Substitutions in a nanobody against a YceI-like protein

The target was a lipid/polyisoprenoid-binding YceI-like domain-containing protein from Vibrionaceae.

Target sequence: MTTHFFRVDYSAGLSGFALFAMSDEKVRGTDVAGLSYRGSYKQSGSTIKANVSMSIPAGTQLVTGTCPEHQSFDFPINFDTERPIQTQLSLPIGQISVAITPLP

Starting nanobody, numbered sequentially along the chain: EVQLLESGGGEVQPGGSLRLSCAASGFTFSDGWMSWYRQAPGKQREWVSTIIQDGRLWYAESVKGRFTISRDNAKNTLYLQMSSLRAEDTAVYYCAKEVQENNTNYNQPPPYWGQGTLVTVKP

Here is the predicted structure of the unmutated complex.
């Protein structure tokens, strides 16, 4: 069984990061803001194509302020087990630049 | 207007060393994610190594321990120090500037490419 780990760095006013683990076609993750991530992926060679659901609890301190209600939305995102990826996520607050780096 | 010009290729014996250079212009070099790729005769272009703006770096398994990527932001120059060269390292080596991908369609946009420099490791 192989588990792939990734660090996802983002900048949206403040620095933050999330950690992702991928095993058995399941995505799991959390970040320093308390967000949780779940989803599924398919792997072809070193490329991982994931569909991720981001869960934002009520009371979460976001760069845009305190989230008043639980929110969830899904997004596709690619990972690579050998190399870093630079990409953008489309969120309600706009596009957020992210850097995805594989961990040993 | 991104321009990348590789140099330093040539012929070398197995076990030998070469240092490739890439002169870059048309973008803020210190912000760029920079990579080396290579294309052997009859094969698809393959990723070799990446260095990002904060100096973190990654290598393809086939070159790990033998190649070293580095950058000189004052000279807008990317380097690849190759050592312990093998016949399978024979390829045209390309300097590349990576671009952000659009995650809504899962495709990575291609990097900006240089013209390439040929490395030949004699059999």
């Amino acid at each position: 069984m192989t588990t792939h780990f990734f660090r996802v760095d983002y900048s949206a006013g403040l620095s933050g990061f999330a950690l992702f683990a991928m095993s058995d076609e399941k995505v799991r993750g959390t970040d320093v803001a308390g967000l949780s991530y779940r989803g599924s992926y398919k792997q072809s060679g070193s490329t991982i194509k994931a569909n991720v659901s981001m869960s934002i609890p009520a009371g979460t301190q976001l760069v845009t302020g305190t989230c008043p209600e639980h929110q969830s939305f899904d997004f596709p995102i690619n990972f690579d087990t050998e190399r870093p990826i630079q990409t953008q996520l489309s969120l309600p607050i706009g596009q957020i630049s992210v850097a995805i780096t594989p961990l040993p | 207007e991104v321009q990348l010009l590789e140099s330093g290729g040539g012929e070398v014996q197995p076990g030998g060393s070469l240092r490739l250079s890439c002169a870059a212009s048309g973008f803020t070099f210190s912000d760029g994610w920079m990579s080396w790729y290579r294309q052997a005769p009859g094969k698809q272009r393959e990723w070799v190594s990446t260095i990002i703006q904060d100096g973190r770096l990654w290598y393809a398994e086939s070159v790990k321990g033998r190649f070293t990527i580095s950058r000189d932001n004052a000279k807008n120059t990317l380097y690849l120090q190759m050592s312990s060269l093998r016949a399978e390292d024979t390829a045209v080596y390309y300097c590349a500037k990576e671009v952000q991908e659009n995650n809504t369609n899962y495709n990575q946009p291609p990097p900006y490419w240089g013209q390439g420099t040929l490395v030949t490791v004699k059999p």

Every structure and effect on binding described here was predicted by computation, not measured.

(1) The substitution W to F at position 58, in CDR2, ranked better than the starting nanobody and became the baseline. Phenylalanine lay against target P84, T101 and P102, as tryptophan had. The smaller ring may have let its neighbors settle closer: binder I52 now reached target P84, while binder R56 met target T101 and formed a salt bridge with target D9.

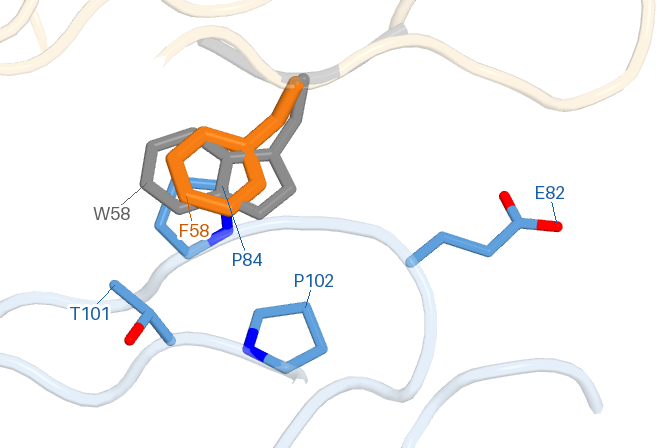
W to F at position 58 (old side chain gray, new orange), with target E82, P84, T101 and P102 in blue. In every panel, a dashed line is a polar contact in that particular model; a bond that most other predictions lack is treated as absent in the text.

(2) Combining G to N at position 32 (CDR1) with P to A at position 111 (CDR3) was favored by the calculation, and both were kept. Neither position held a steady target contact before or after. Binder N103 gained packing against target I77 and hydrogen bonds with target N78, while binder Y106 left target P76. An indirect effect on loop shape is plausible, but neither substitution could be credited alone.

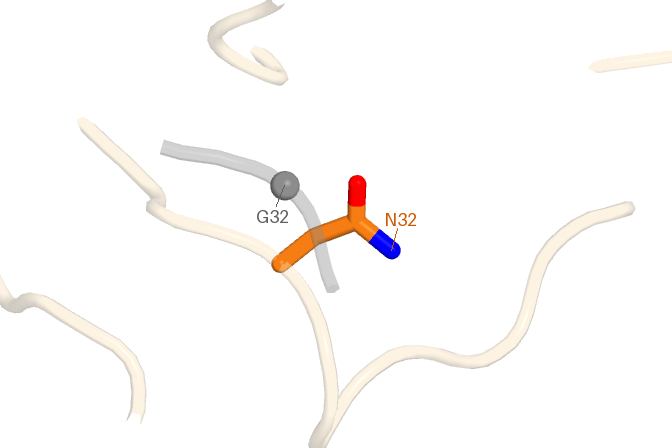
G to N at position 32, with no target residue near enough to draw.

(3) The CDR1 mutant with W to Q at position 33 ranked far worse than the baseline. Tryptophan had covered target P84, I85, Q86 and A99 and hydrogen-bonded to Q86. Glutamine kept only the packing against P84 and Q86, suggesting that this largely nonpolar patch needs a broad ring.

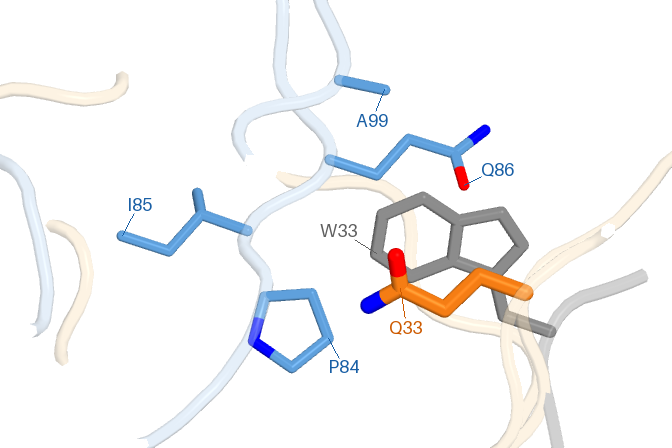
W to Q at position 33, with target P84, I85, Q86 and A99.

(4) Together, R to L at position 56 and F to Y at position 58, both in CDR2, were inferior by the score. Leucine gave up arginine's salt bridge with target D9 and hydrogen bond to target T101. Tyrosine stayed against target P84 and P102 but lost target T101, so either substitution could have contributed.

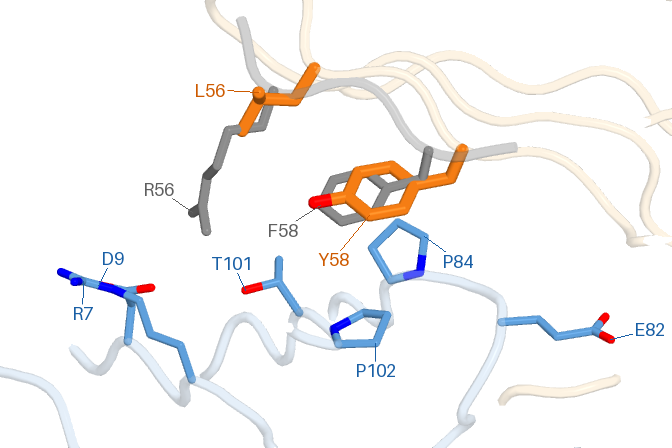
R to L at position 56 and F to Y at position 58, with target R7, D9, E82, P84, T101 and P102.

(5) On its own, R to T at position 56 was strongly disfavored by the calculation. The short, neutral threonine made no lasting contact. As with leucine, losing the bonds to target D9 and T101 apparently outweighed any relief from removing a positive charge near target R7.

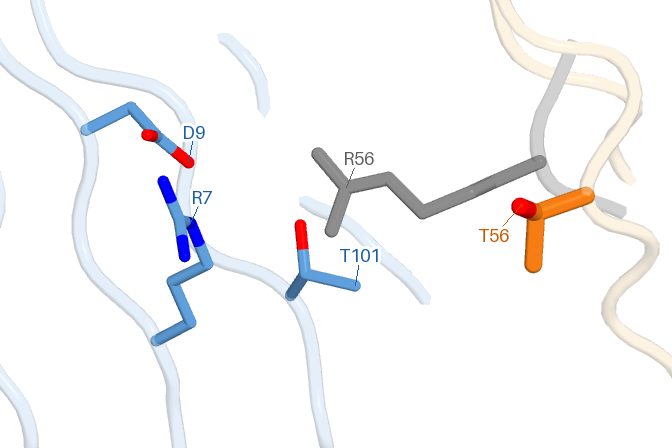
R to T at position 56, with target R7, D9 and T101.

(6) A CDR3 mutant carrying E to D at position 101 and T to G at position 104 ranked far worse. The main-chain hydrogen bonds from position 101 to target Q86 and T87 disappeared, while position 104 only grazed the target in either form. The nanobody shifted, and its Y106 now paired with the backbone of target Q86. Either the shorter acid or the flexible glycine might have rearranged the loop.

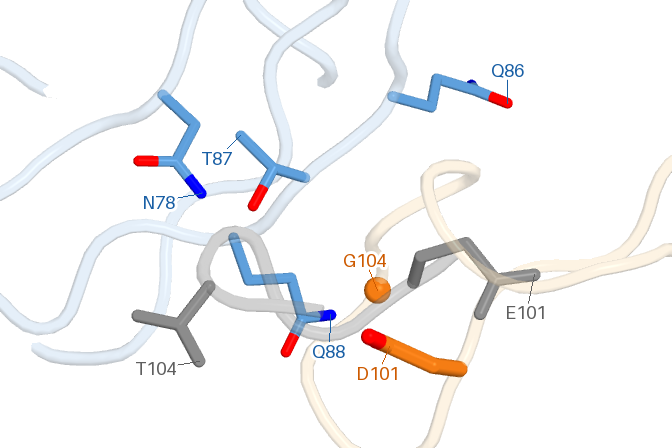
E to D at position 101 and T to G at position 104, with target N78, Q86, T87 and Q88.

(7) Changing E to P at position 98, in CDR3, gave a mutant far inferior by the score. Glutamate had formed a salt bridge with target R83. Proline removes that charge and constrains the backbone, but the mutant could not be placed reliably, so its contacts remained unknown.

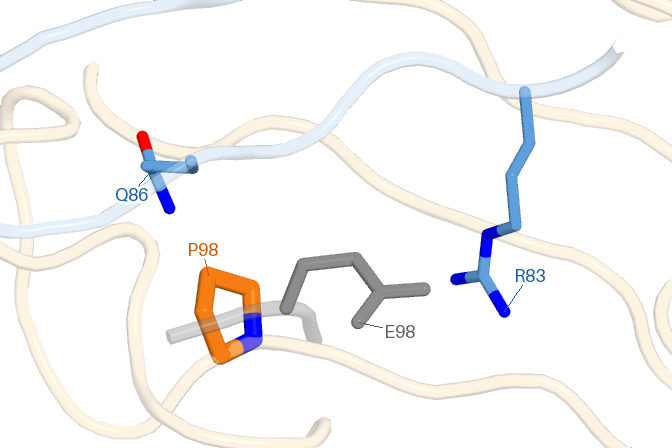
E to P at position 98, overlaid on the baseline pose, with target R83 and Q86.

(8) The calculation strongly disfavored F to I at position 58. Phenylalanine had rested on target P84, T101 and P102, whereas isoleucine yielded no trustworthy model of the complex. All three aromatic residues examined here reached both prolines, which suggests that a flat ring suits them better than a branched chain.

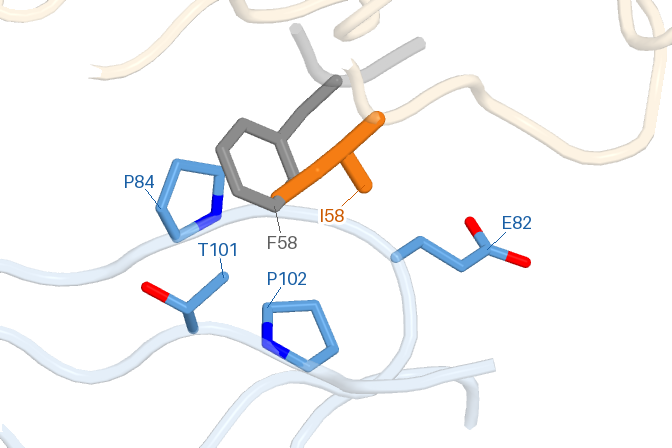
F to I at position 58, with target E82, P84, T101 and P102.

(9) With Q to T at position 100, in CDR3, the nanobody ranked far worse. Glutamine had lain along the target strand at Q86 and T87, while threonine merely brushed those residues and Q88. It was probably too short to cover the strand.

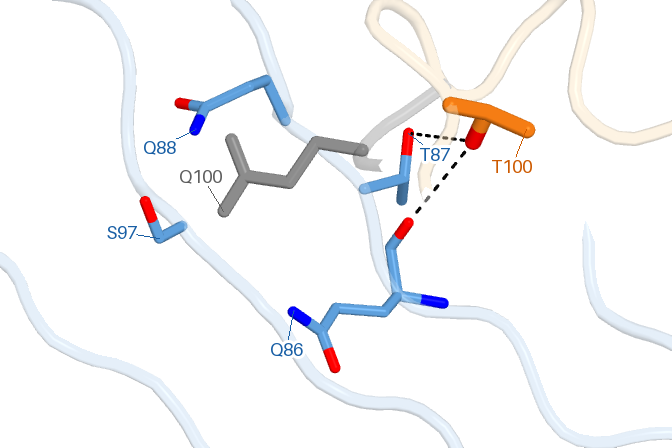
Q to T at position 100, with target Q86, T87, Q88 and S97.

(10) The CDR3 pair E to N at position 98 and T to S at position 104 was disfavored by the calculation. Neutral asparagine lost the salt bridge to target R83, position 104 stayed peripheral, and the nanobody moved, bringing its Y106 against target Q88 and L89. The missing charge is a likely cause, consistent with mutant 7, although the two substitutions were not separated.

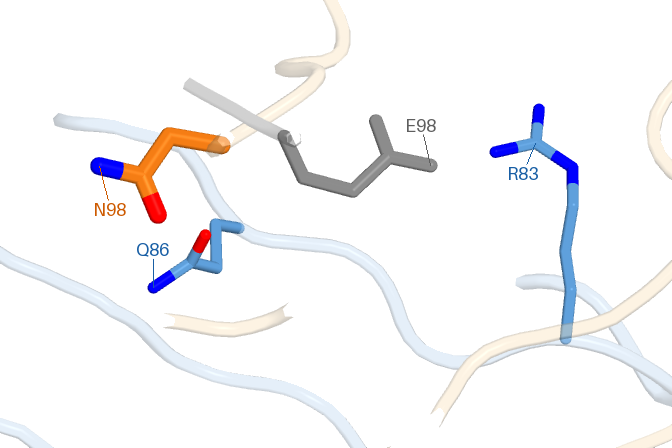
E to N at position 98, with target R83 and Q86.

(11) The substitution E to T at position 101 was far superior by the score and entered the baseline. Threonine preserved the main-chain hydrogen bonds to target Q86 and T87 and added one from its hydroxyl to the Q86 backbone. That bond, and threonine's preference for extended conformations, may have steadied CDR3 against the strand. Binder Q100 also traded target Q86 for Q88, and binder Y106 reached target R83.

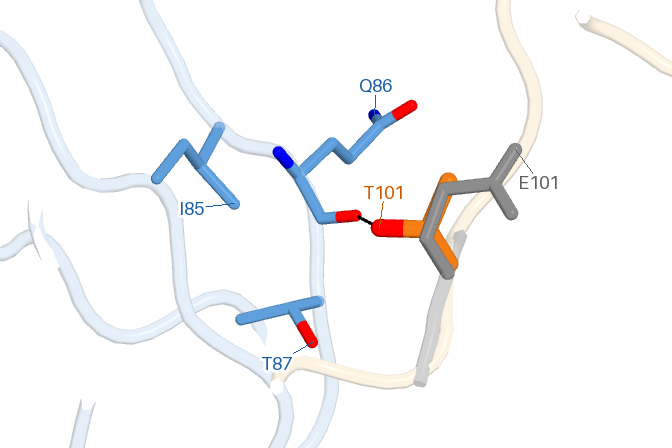
E to T at position 101, with target I85, Q86 and T87.

(12) Against this baseline, N to R at position 103, in CDR3, ranked far worse. Asparagine had nestled against target N78, T87 and L89, bonding to the first two through its main chain and to the N78 backbone through its side chain. Arginine held none of these contacts and was presumably too long for the site.

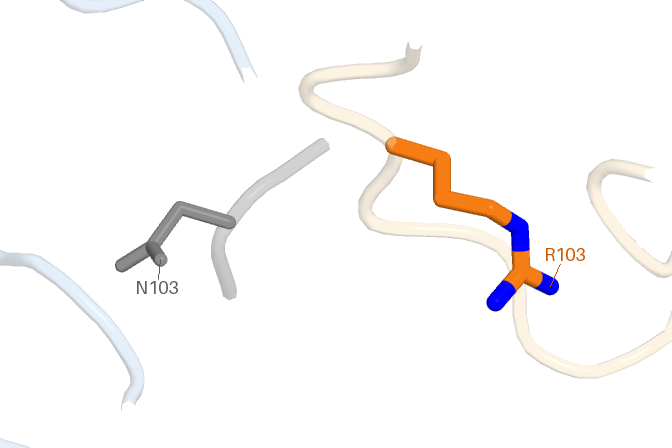
N to R at position 103, with the baseline overlaid on the mutant pose and no target residue drawn.

(13) The mutant with N to S at position 103 was inferior by the score. Serine hydrogen-bonded to the backbone of target P76, touched target I77, and paired its main chain with target N78 and Q88. These contacts apparently did not make up for asparagine's packing against target N78, T87 and L89 or its side-chain bond to N78.

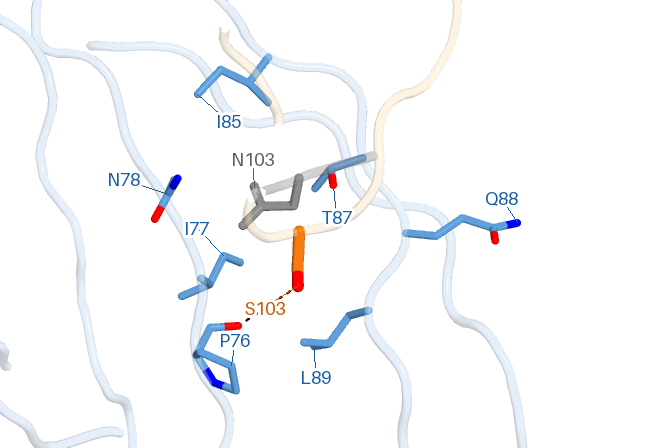
N to S at position 103, with target P76, I77, N78, I85, T87, Q88 and L89.

(14) The calculation disfavored Y to F at position 106, in CDR3. The ring remained against target N78, D80 and I85, but lost the hydrogen bonds to target T47 and D80 and the packing against target T47 and R83. The hydroxyl therefore seemed to secure the ring on this partly polar surface.

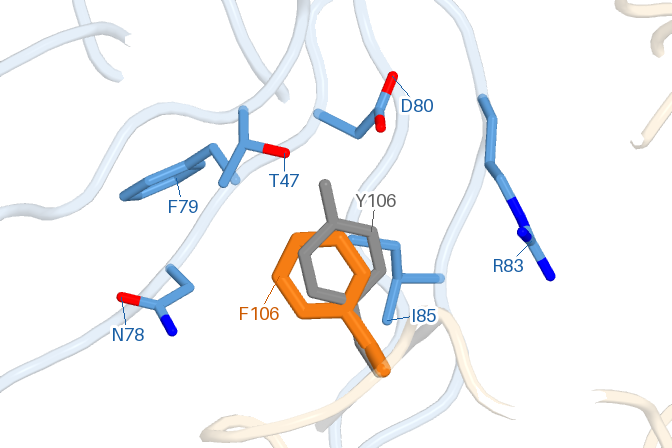
Y to F at position 106, with target T47, N78, F79, D80, R83 and I85.

(15) In CDR2, T to V at position 50 ranked worse. Threonine had touched target P84; valine, though similar in size, did not, and the pose shifted. The contacts did not explain why the hydroxyl mattered, since it had made no hydrogen bond to the target.

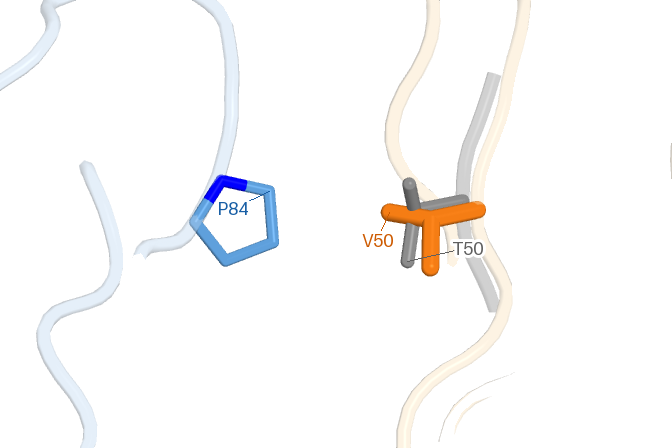
T to V at position 50, with target P84.

(16) Changing T to Q at position 101 was strongly disfavored by the calculation. Glutamine kept the main-chain bonds to target Q86 and T87 but, like the earlier glutamate, lacked the side-chain bond to the Q86 backbone. Binder Y106 also lost its hold on target D80. This supported the inference that threonine helps organize the whole loop.

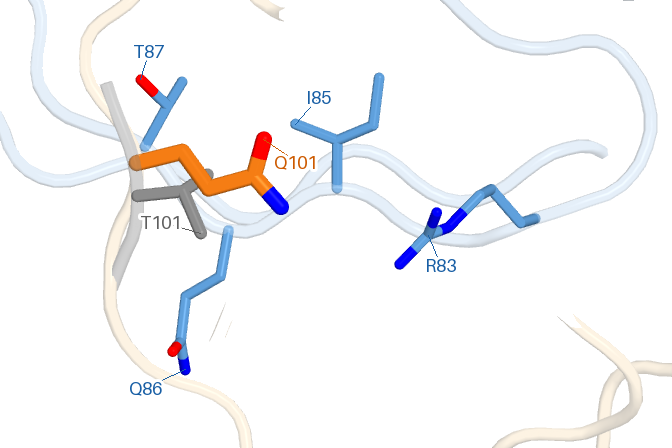
T to Q at position 101, with target R83, I85, Q86 and T87.

(17) The substitution N to T at position 103 was far inferior by the score. Asparagine's network with target N78, T87 and L89 shrank to a glancing contact with T87, and binder Y106 lost its hydrogen bonds to target T47 and D80. Branching next to the backbone may explain why threonine fared worse than serine.

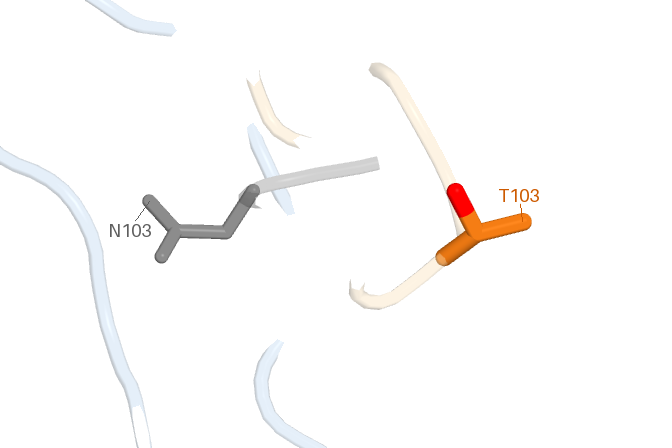
N to T at position 103, with the baseline overlaid on the mutant pose and no target residue drawn.

Mutant 11 was the best of the series, ranking far better than the start, and its interface was predicted with confidence. It carried G to N at position 32, W to F at position 58, E to T at position 101 and P to A at position 111.

Final sequence: EVQLLESGGGEVQPGGSLRLSCAASGFTFSDNWMSWYRQAPGKQREWVSTIIQDGRLFYAESVKGRFTISRDNAKNTLYLQMSSLRAEDTAVYYCAKEVQTNNTNYNQPPAYWGQGTLVTVKP

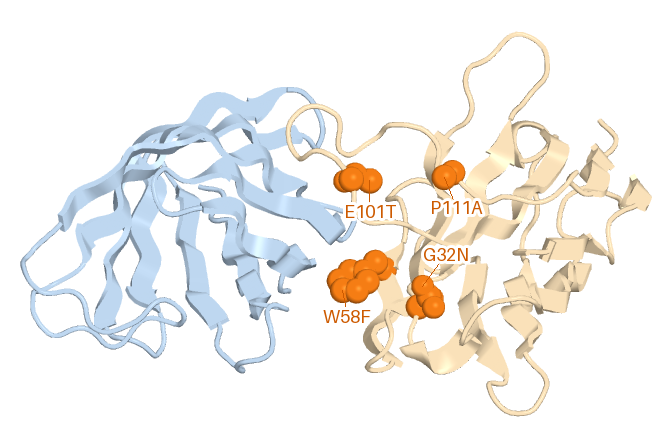
The whole final complex, with the target pale blue, the nanobody pale orange and side chains that differ from the start as orange spheres.

The predictions favored a binder that surrounds the target's E82–P84 loop and lays CDR3 along the neighboring strands. Around target P84, they preferred a broad tryptophan at binder position 33, threonine at 50 and phenylalanine at 58. They also favored complementary charges, with binder R56 facing target D9 and binder E98 facing target R83. Framework Y37 and W47 contacted target R83 too, but were not varied.

Along the strands, the calculation favored closely fitted polar side chains: a long glutamine at binder position 100, threonine at 101 and asparagine at 103 bonding to the target backbone, and tyrosine at 106 with its hydroxyl reaching target T47 and D80. The changes to avoid, by these predictions, were removing the rings at 33 or 58, the charges at 56 or 98, or the hydroxyls at 50, 101 or 106, shortening residue 100, and replacing asparagine 103 with a longer, smaller or branched side chain.